The target is cathepsin B from *Hexamita inflata*, and the binder is an antibody Fv made of a VH and a VL chain.

Target sequence: MKEYNEISYQDMPVNEMQQALVKGPITAVFNVYEDFMFYTGGIYEHVYGQLLDYHRAEVVGYDEEAGVEYWKIKLSFGPDFGEKGFVKIAKGQNECQIESYAISYDV

Starting binder, VH then VL: VH: QVQLVQSGSEVKKPGASVTVSCKASGYDTKYEIDHWVRQAPGQGLEWIGWIYAKKGKKNYGQKFEDRVSMTRETSISTAYMELRSLRSDDTAVYYCLTFQLLRNNLDDYWGQGTLVTVSS VL: DIQMTQSPSTLSASVGDRVTITCRASQTVGTELAWYQQKPGKAPNILIYKASRLRNGVPARFSGGGSGTEFTLTISGLQPDDFATYYCQQTYPSHDTFGQGTKVEIK

Predicted starting complex, target first:
Amino acid sequence: MKEYNEISYQDMPVNEMQQALVKGPITAVFNVYEDFMFYTGGIYEHVYGQLLDYHRAEVVGYDEEAGVEYWKIKLSFGPDFGEKGFVKIAKGQNECQIESYAISYDV
Amino acid sequence: QVQLVQSGSEVKKPGASVTVSCKASGYDTKYEIDHWVRQAPGQGLEWIGWIYAKKGKKNYGQKFEDRVSMTRETSISTAYMELRSLRSDDTAVYYCLTFQLLRNNLDDYWGQGTLVTVSS
Amino acid sequence: DIQMTQSPSTLSASVGDRVTITCRASQTVGTELAWYQQKPGKAPNILIYKASRLRNGVPARFSGGGSGTEFTLTISGLQPDDFATYYCQQTYPSHDTFGQGTKVEIK
């Protein structure tokens, strides 16, 4: 029979998220604020506006740009949103709760 | 460059309605949230509400909730605000407002303002 | 709705002065506070958001501080171009509200 191991979507240490990404993309749920809808590029941090929604998306990687660490997030808003359908969200400060509801699966 | 151009001034009688338009140019407005703010002569700023048309979400100030409607026609990048049941204290300059966020730098873009005068 | 109260209503100062405008919220707004400048006959323009972040291009003589219910806008070394009315605005949680404004007059 199929084996399925869901690694919790509760708070996950950043190191565990990074280790999970070695095996493939992971699912995250994050808070979407007004200013997220104004995003056109760069590393996103919430700075303005109300909470609009929660969004399920894929974390596909992480990197650093000019000393700022980020998660690379694939969106389901289409290729015209963000940076060709991707967003860079600040990493390590639980930005928009991105580090609170991560899920990975053993396949 | 982002530019918001509003419809011209209006003179209305009490009890009438007014619609102010706001046409955007100079960037992709597909995901825009439109804010509306007014300023009575010699007075401060008053937030009216916002609309996020793509998701059908809107939020109106409590004072305006029964009298305001906000819409957007995406194909022509134009936002609309209708204020109904006008009173003399609705005399004000009405502004449309939107934002961009690039590399964590927030920029605001305002229309030029539309004077609505309500008098008998 | 959250009331935003500014003080003073009018402030007269000389070029070179350090001036401080205070904004008080009726409830905590965290750091969801912006400052706007409006010159006569013009639309307003954001100066500061997230309580203390300068919008790109705003002169360094402007600074913002505070959190919760008490906030300040400081202009260090007032210039003739700073003759304007200043508004605080809470940007979260549910309805945006502005303070009543502070007019800064240059002597």

Everything below, structures and binding effects alike, is computational prediction with no experimental measurement behind it. Antibody residues are numbered sequentially along each chain, not by an antibody scheme.

The first mutant combines VH L102A with VL T91S. Provided both mutations are present, the binder's hold on the target is predicted to stay about the same. Leu102, in CDR-H3, sits against the target's Gly41, while Ala102 only grazes Thr40. In CDR-L3, Thr91 rests against the target's Tyr48; Ser91 instead hydrogen-bonds to the backbone of Gly49 and sits against that residue. VH Asn104 also loses its hydrogen bonds to the backbones of Ile43 and Glu45. The new polar contact may offset some of the losses, but the pair can't be separated. The starting design remains the running best.

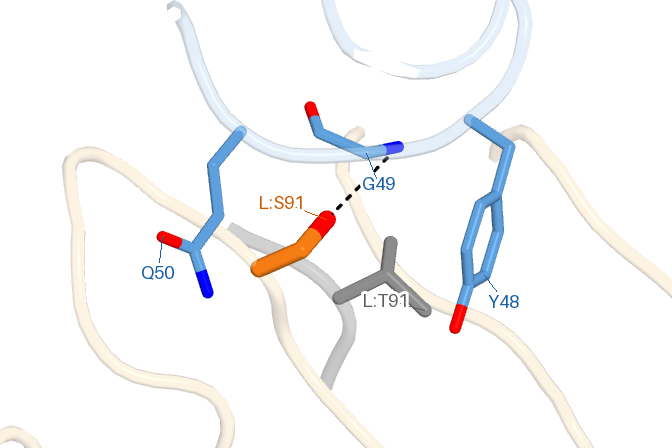
Close-up of VL T91S with target residues Tyr48, Gly49 and Gln50; the old side chain is gray, the new one orange and the target's residues blue. These views use one predicted model apiece and draw its polar contacts as dashes; only those that persist from model to model count as bonds in the text.

The next mutant, VH R103N with VL S94T, is built from that same design. Toward the target, it is predicted to be the stronger binder, by a plain margin. Arg103, in CDR-H3, forms a salt bridge with the target's Glu65 and a backbone-to-backbone hydrogen bond with Gly41. Asn103 keeps the backbone bond and gives up the salt bridge. In CDR-L3, residue 94 hydrogen-bonds to Gln50 through its own backbone, both as Ser and as Thr. These contacts don't explain the gain, since the visible change is a loss. Both mutations carry forward, so the running best now has VH Asn103 and VL Thr94.

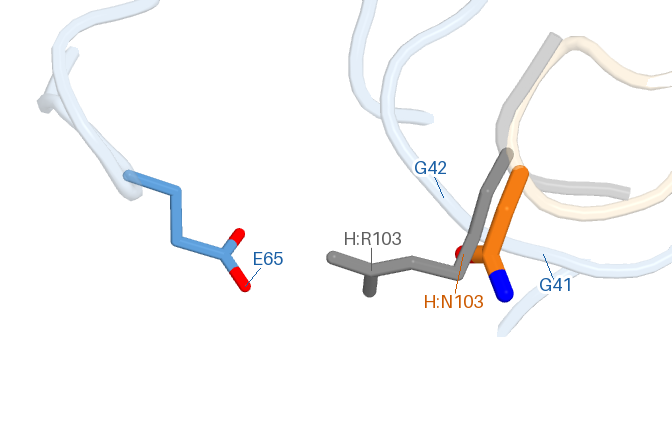
Close-up of VH R103N with target residues Gly41, Gly42 and Glu65.

Next come VH L102M and VH L106F, both in CDR-H3. In the event of this pair, affinity for the target will probably decrease. Leu102 touches Thr40 and Gly41 in the running best; Met102 keeps only Thr40. Residue 106 sits against the target's Tyr48 as Leu and still does as Phe. Around them, Asn103 gains a hydrogen bond to the backbone of Gly42, but Leu101 loses a backbone hydrogen bond to Thr40 and Asn104 loses its bond to the backbone of Glu45. The bulkier Phe may be disturbing the loop, though this pair can't show which mutation matters. Neither is kept.

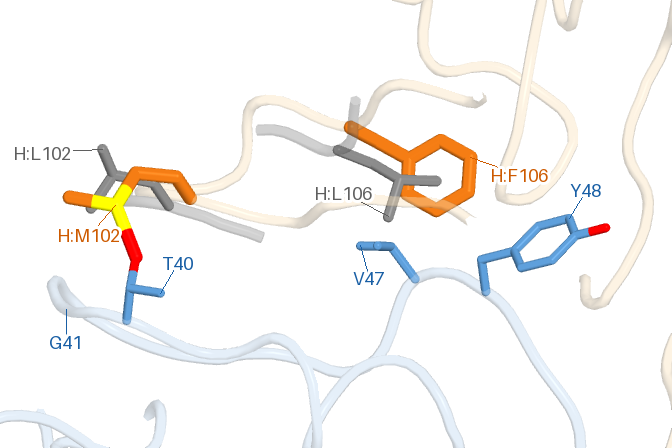
Close-up of VH L102M and L106F with target residues Thr40, Gly41, Val47 and Tyr48.

VH L101F is a single mutation in the middle of CDR-H3. In this variant, the binder's predicted hold on the target is far weaker. Leu101 nestles against the target's Asp35, Phe38 and Tyr44, while its backbone hydrogen-bonds with Phe38 and Thr40. For Phe101 the model can't settle on a reliable placement, so there are no new contacts to interpret. A likely reason is size: the ring is larger than the side chain it replaces. With nothing else changed, the drop belongs to this mutation, and Leu101 stays.

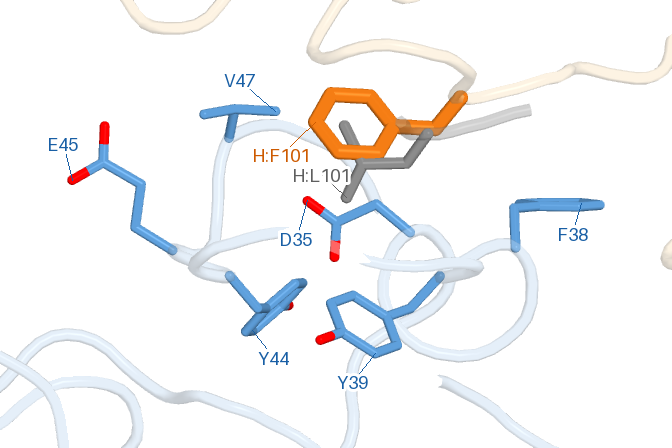
Close-up of VH L101F with target residues Asp35, Phe38, Tyr39, Tyr44, Glu45 and Val47.

Two more CDR-H3 mutations follow together, VH L102I and VH N104D. Their predicted effect on target engagement is a plain reduction relative to the running best. Ile102 makes only slight contact with Thr40, where Leu102 reaches both Thr40 and Gly41. Asn104 lies against the target's Glu45 and hydrogen-bonds to its backbone; Asp104 has no lasting contact with the target. VH Trp47 does pick up contact with Gln50. Asp brings a negative charge to a spot beside the acidic Glu45, so repulsion may contribute, but L102I could share the blame. The running best is unchanged.

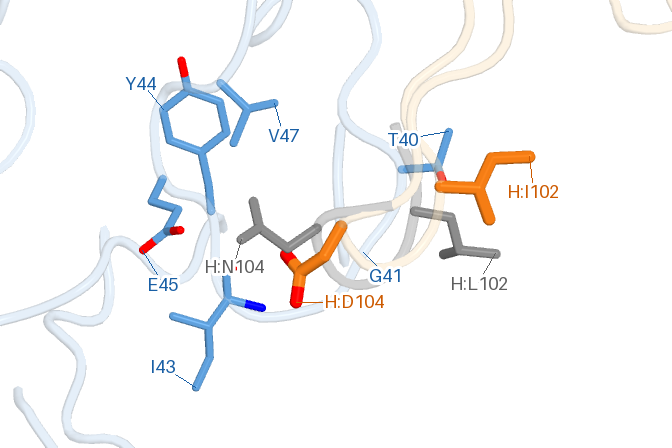
Close-up of VH L102I and N104D with target residues Thr40, Gly41, Ile43, Tyr44, Glu45 and Val47.

The next mutant pairs VH I33V, in CDR-H1, with VH L106F. Swapping in both is predicted to leave the binder a weaker one. Ile33 spreads over the target's Glu34, Met37, Phe38 and Leu52; Val33 keeps only Leu52. Phe106 touches Val47 as well as Tyr48. VH Lys55 gains a salt bridge with the target's Asp53, and the like-charge closeness of VL Asp96 to the target's Glu34 disappears, but Asn104 loses its bond to the backbone of Glu45. Val is smaller than Ile, which probably accounts for the thinner contact at 33. How the penalty divides between the two mutations stays open, and both are dropped.

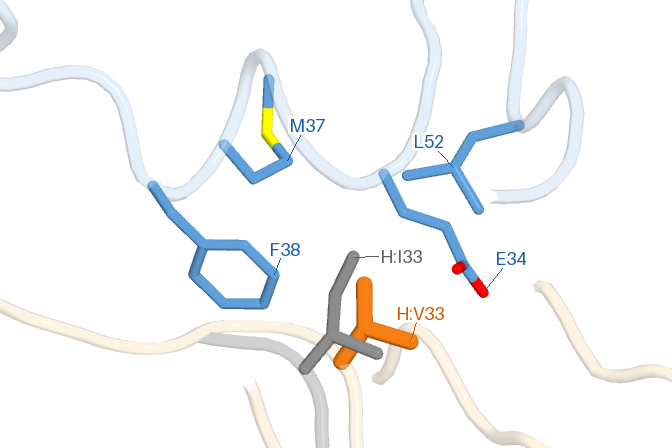
Close-up of VH I33V with target residues Glu34, Met37, Phe38 and Leu52.

VH E32T, also in CDR-H1, is tested alone. Provided it is present, the binder's hold on the target is predicted to tighten plainly. Glu32 makes no lasting contact with the target, and Thr32 just brushes Phe38. Elsewhere, VH Trp47 gains contact with Gln50, and VL Pro93 gains a backbone-to-backbone hydrogen bond with Leu51. One plausible reason is charge: the mutation removes a negative group from a loop that meets a helix carrying Glu34 and Asp35. Thr32 joins the running best.

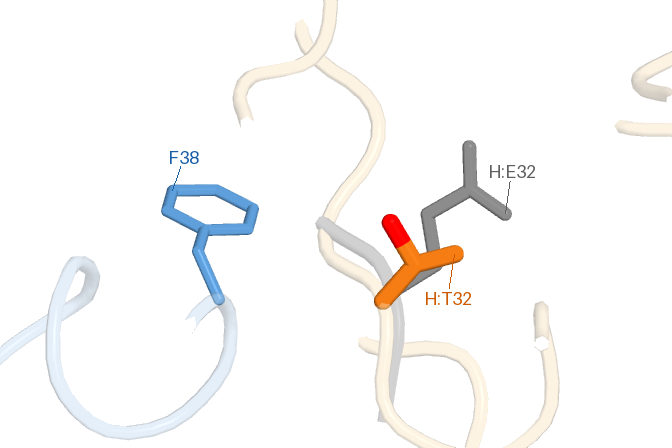
Close-up of VH E32T with target residue Phe38.

VH F99M and VL Y49L make up the next mutant, built from the running best. Toward the target, it is predicted to be neither clearly stronger nor clearly weaker. Residue 99, in CDR-H3, sits against the target's Phe38 and Tyr48 as Phe and as Met. Residue 49, in the VL framework, touches Val47 as Tyr; as Leu it touches Val47 and Tyr48. VL Lys50 gains contact with His46 and VL Arg53 with Val47, while VH Trp47 loses Gln50, VL Ile46 loses Tyr48 and VL Pro93 loses its backbone bond with Leu51. Both replacements can still make nonpolar contact, which may be why little changes overall. Phe99 and Tyr49 remain.

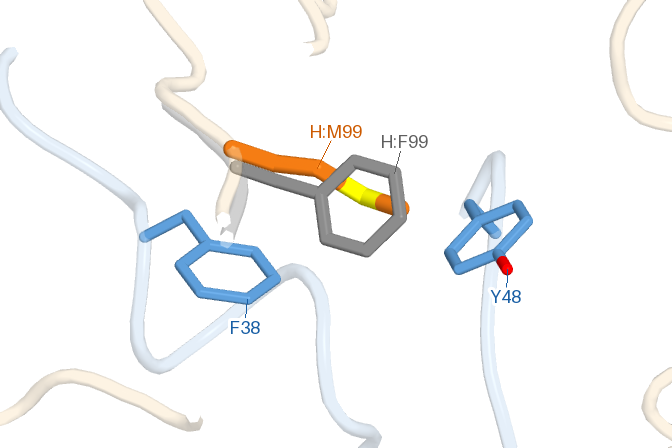
Close-up of VH F99M with target residues Phe38 and Tyr48.

VH I33V returns, this time with VH L106T. In the event of this pair, predicted affinity will probably decrease by a large amount. In the running best, Ile33 covers Glu34, Met37, Phe38 and Leu52, and Leu106 sits against Tyr48. The model places neither Val33 nor Thr106 reliably, so their contacts can't be read. Both new side chains are smaller, and Thr is also more polar than Leu, so lost nonpolar contact is a reasonable guess. The two effects remain tangled, and the running best stands.

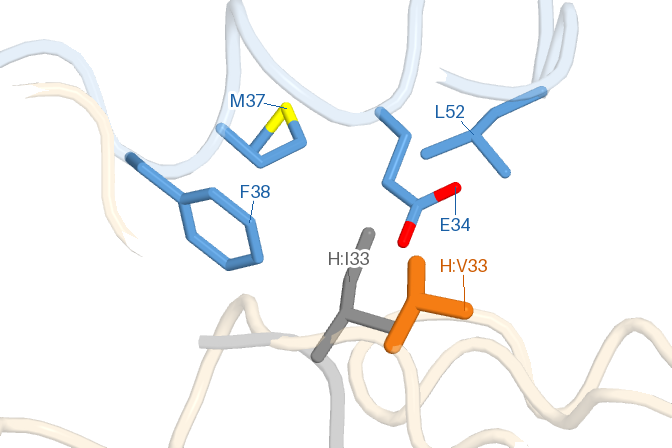
Close-up of VH I33V with target residues Glu34, Met37, Phe38 and Leu52.

The next mutant joins VH L101N to VL E32V, in CDR-L1. In this variant, the binder's predicted hold on the target is far weaker. Asn101 hydrogen-bonds to the backbone of Asp35 and keeps its backbone pairing with Phe38 and Thr40, but it loses Tyr44 and touches Phe38 alone. VL Glu32 hydrogen-bonds to the target's His46 and lies against it; Val32 touches His46 and Tyr48 without that bond. VL Thr91 gains a bond to the backbone of Gly49. Further away, the salt bridge between VH Lys30 and Asp80 goes, as do Leu102's contact with Gly41 and Asn104's bond to the backbone of Glu45. Putting a polar side chain where Leu met nonpolar surface probably costs something, but E32V may too. Neither is kept.

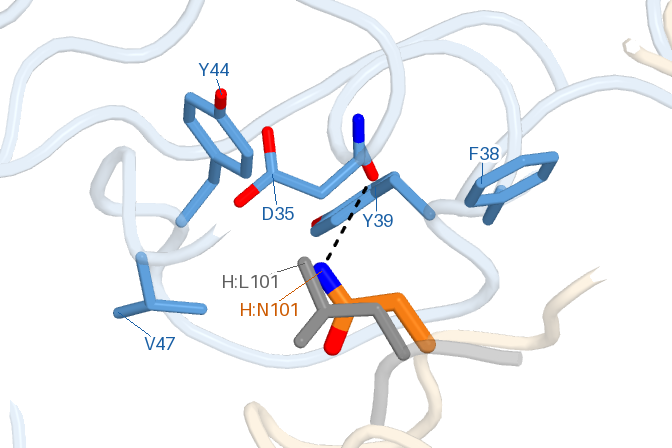
Close-up of VH L101N with target residues Asp35, Phe38, Tyr39, Tyr44 and Val47.

VH Y31K, in CDR-H1, is paired with VL P93V, in CDR-L3. Their combined predicted effect on target engagement is comparable to the running best. Tyr31 rests against the target's Met37, Phe77 and Phe81 and hydrogen-bonds to the backbone of Phe77; Lys31 keeps the two Phe contacts only. Val93 just reaches Gln50 and lacks Pro93's backbone bond with Leu51, though VL Thr94 gains a backbone hydrogen bond to Gln50. VH Trp47 loses its contact with Gln50, and VH Trp50 and Asn59 lose hydrogen bonds to it. Lysine's long hydrocarbon chain may explain how it stays against the Phe pair, but the contacts don't explain why the total holds level. The running best keeps Tyr31 and Pro93.

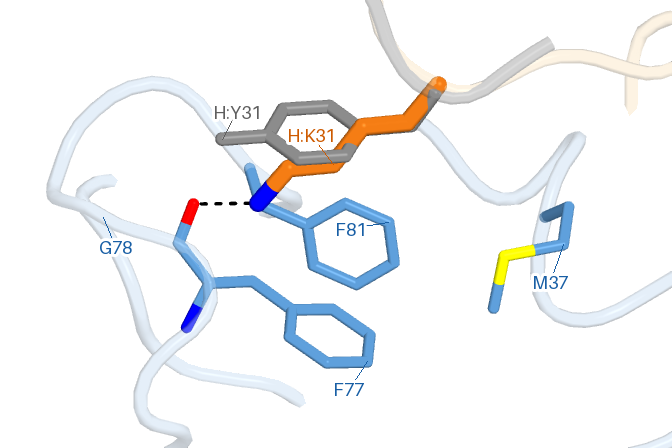
Close-up of VH Y31K with target residues Met37, Phe77, Gly78 and Phe81.

VH L106F now appears by itself. Swapping it in is predicted to leave the binder far weaker. Phe106 still sits against Tyr48, just as Leu106 does, and there are gains in VL: Arg53 touches Val47, and Thr94 makes a backbone hydrogen bond to Gln50. Against that, Leu101 loses a backbone hydrogen bond to Thr40, and Asn104 loses its bond to the backbone of Glu45. The larger ring may be pushing its CDR-H3 neighbors out of place. Here the penalty is isolated to L106F, and Leu106 stays.

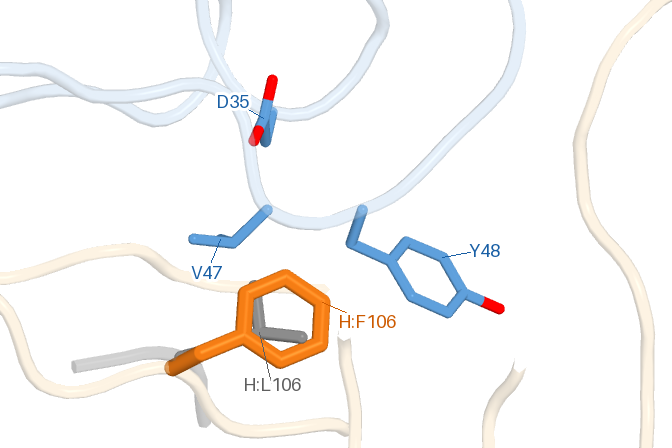
Close-up of VH L106F with target residues Asp35, Val47 and Tyr48.

VH H35R, in CDR-H1, comes with VH L101N. Provided both are present, the binder's hold on the target is predicted to loosen greatly. His35 hydrogen-bonds to the target's Glu34, and Arg35 turns that into a salt bridge. VL Lys50 also gains a hydrogen bond to the backbone of His46. Asn101 again bonds to the backbone of Asp35 while losing contact with Tyr44. The likeliest cost is the swap of a nonpolar side chain for a polar one at 101, although an effect of H35R can't be excluded. The running best is unchanged.

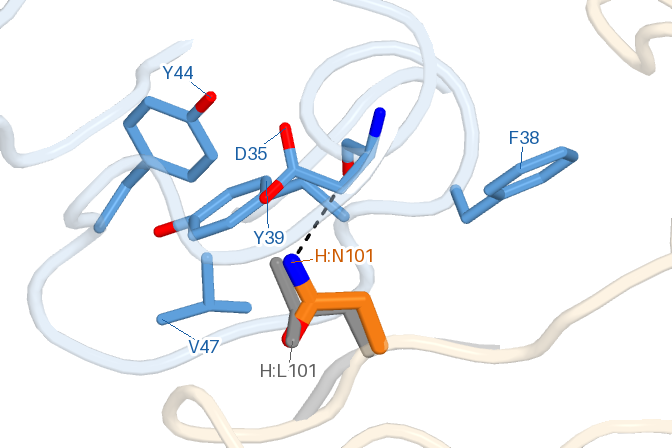
Close-up of VH L101N with target residues Asp35, Phe38, Tyr39, Tyr44 and Val47.

The next mutant, VH T32S with VH L101I, is built from the running best. Toward the target, it is predicted to be much the weaker binder. Ser32 loses even the faint touch that Thr32 has on Phe38. Ile101 keeps its backbone hydrogen bonds and its contacts with Asp35 and Phe38, but not Tyr44. The Lys30 salt bridge with Asp80 also goes, along with VH Trp47's contact with Gln50 and VL Ala34's with Tyr48. Ile is as nonpolar as Leu but branches differently, so shape may matter at 101; T32S clouds that reading. Both mutations are dropped.

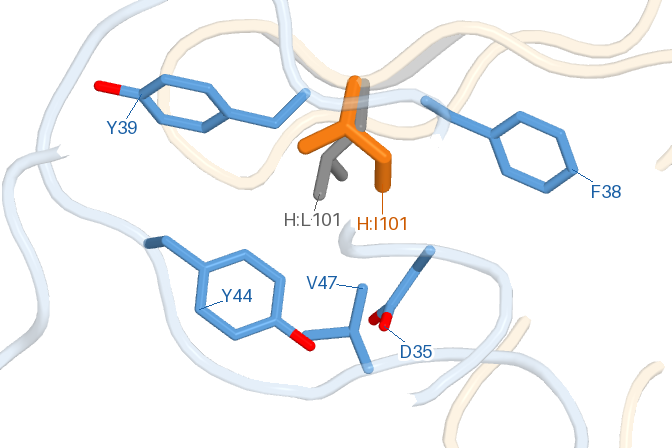
Close-up of VH L101I with target residues Asp35, Phe38, Tyr39, Tyr44 and Val47.

VH Y31F and VH L102Y are tested together. In the event of this pair, affinity for the target will probably increase, by a plain margin. Phe31 stays against Phe77 and Phe81 but gives up Met37 and the hydrogen bond to the backbone of Phe77. Tyr102 sits against Gly41, as Leu102 does. Next to it, Asn103 gains contact with Gly42 and a hydrogen bond to the backbone of Ile43. Those gains at Asn103 may help, but neither mutation can claim the result alone. Both are carried into the running best.

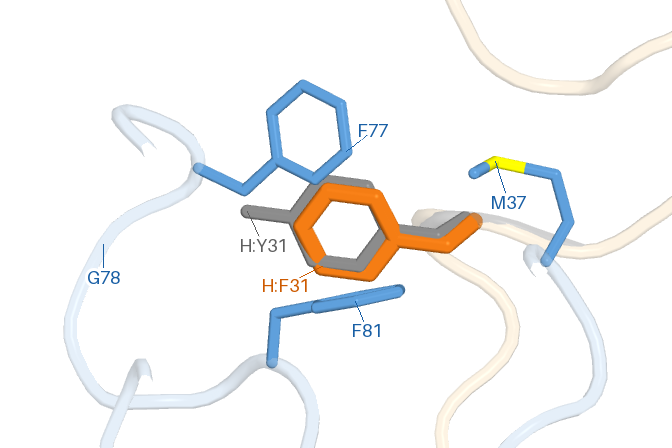
Close-up of VH Y31F with target residues Met37, Phe77, Gly78 and Phe81.

That mutant is the overall best, and it is predicted to bind far better than the starting design. It carries Y31F, E32T, L102Y and R103N in VH, and S94T in VL.

Final binder, VH then VL: VH: QVQLVQSGSEVKKPGASVTVSCKASGYDTKFTIDHWVRQAPGQGLEWIGWIYAKKGKKNYGQKFEDRVSMTRETSISTAYMELRSLRSDDTAVYYCLTFQLYNNNLDDYWGQGTLVTVSS VL: DIQMTQSPSTLSASVGDRVTITCRASQTVGTELAWYQQKPGKAPNILIYKASRLRNGVPARFSGGGSGTEFTLTISGLQPDDFATYYCQQTYPTHDTFGQGTKVEIK

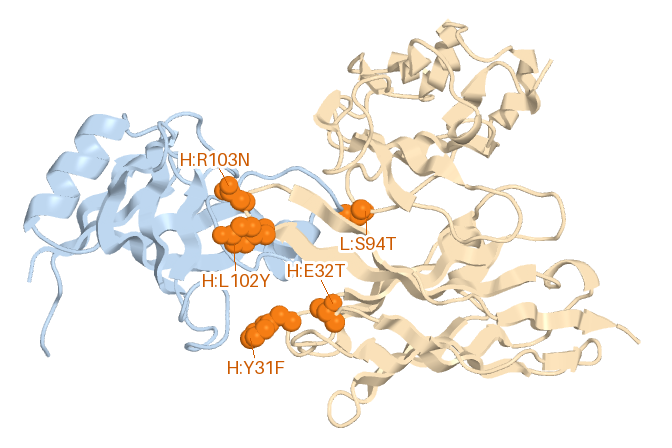
The whole final complex, with the target in pale blue, the binder in pale orange and the side chains that differ from the start as orange spheres.

So what does this target want from a binder? The predictions favor a nonpolar CDR-H3 core that fits closely. VH 101 should stay Leu, set against Asp35, Phe38 and Tyr44: Phe alone is heavily penalized, and Asn and Ile fare just as badly in company. VH 106 should also stay Leu, against Tyr48. Phe there is costly by itself, and Thr does badly alongside I33V. Ile looks preferable to Val at VH 33, where it covers the helix and Leu52, but Val was only tried with changes at 106.

Around that core, the needs differ. VH 31 lies against Phe77 and Phe81, and Phe is in the best design, while Lys was tolerated in a pair. At VH 102, Tyr came with a gain, Ala was neutral, and Met and Ile came with losses, always beside another mutation. Asn suits VH 103 and 104, where it hydrogen-bonds to the backbone of the target's 43 to 45 loop. VH 99 and VL 49 seem to accept other nonpolar side chains.

On charge, the predictions favor Thr over Glu at VH 32, and Asp at VH 104, facing Glu45, looks unwise. VH Lys30 pairs with Asp80 and is worth keeping, since that bridge is missing from two of the much weaker mutants. Above all, avoid extra bulk at VH 101 and 106: Phe106 keeps its own contact with Tyr48 and the design still suffers.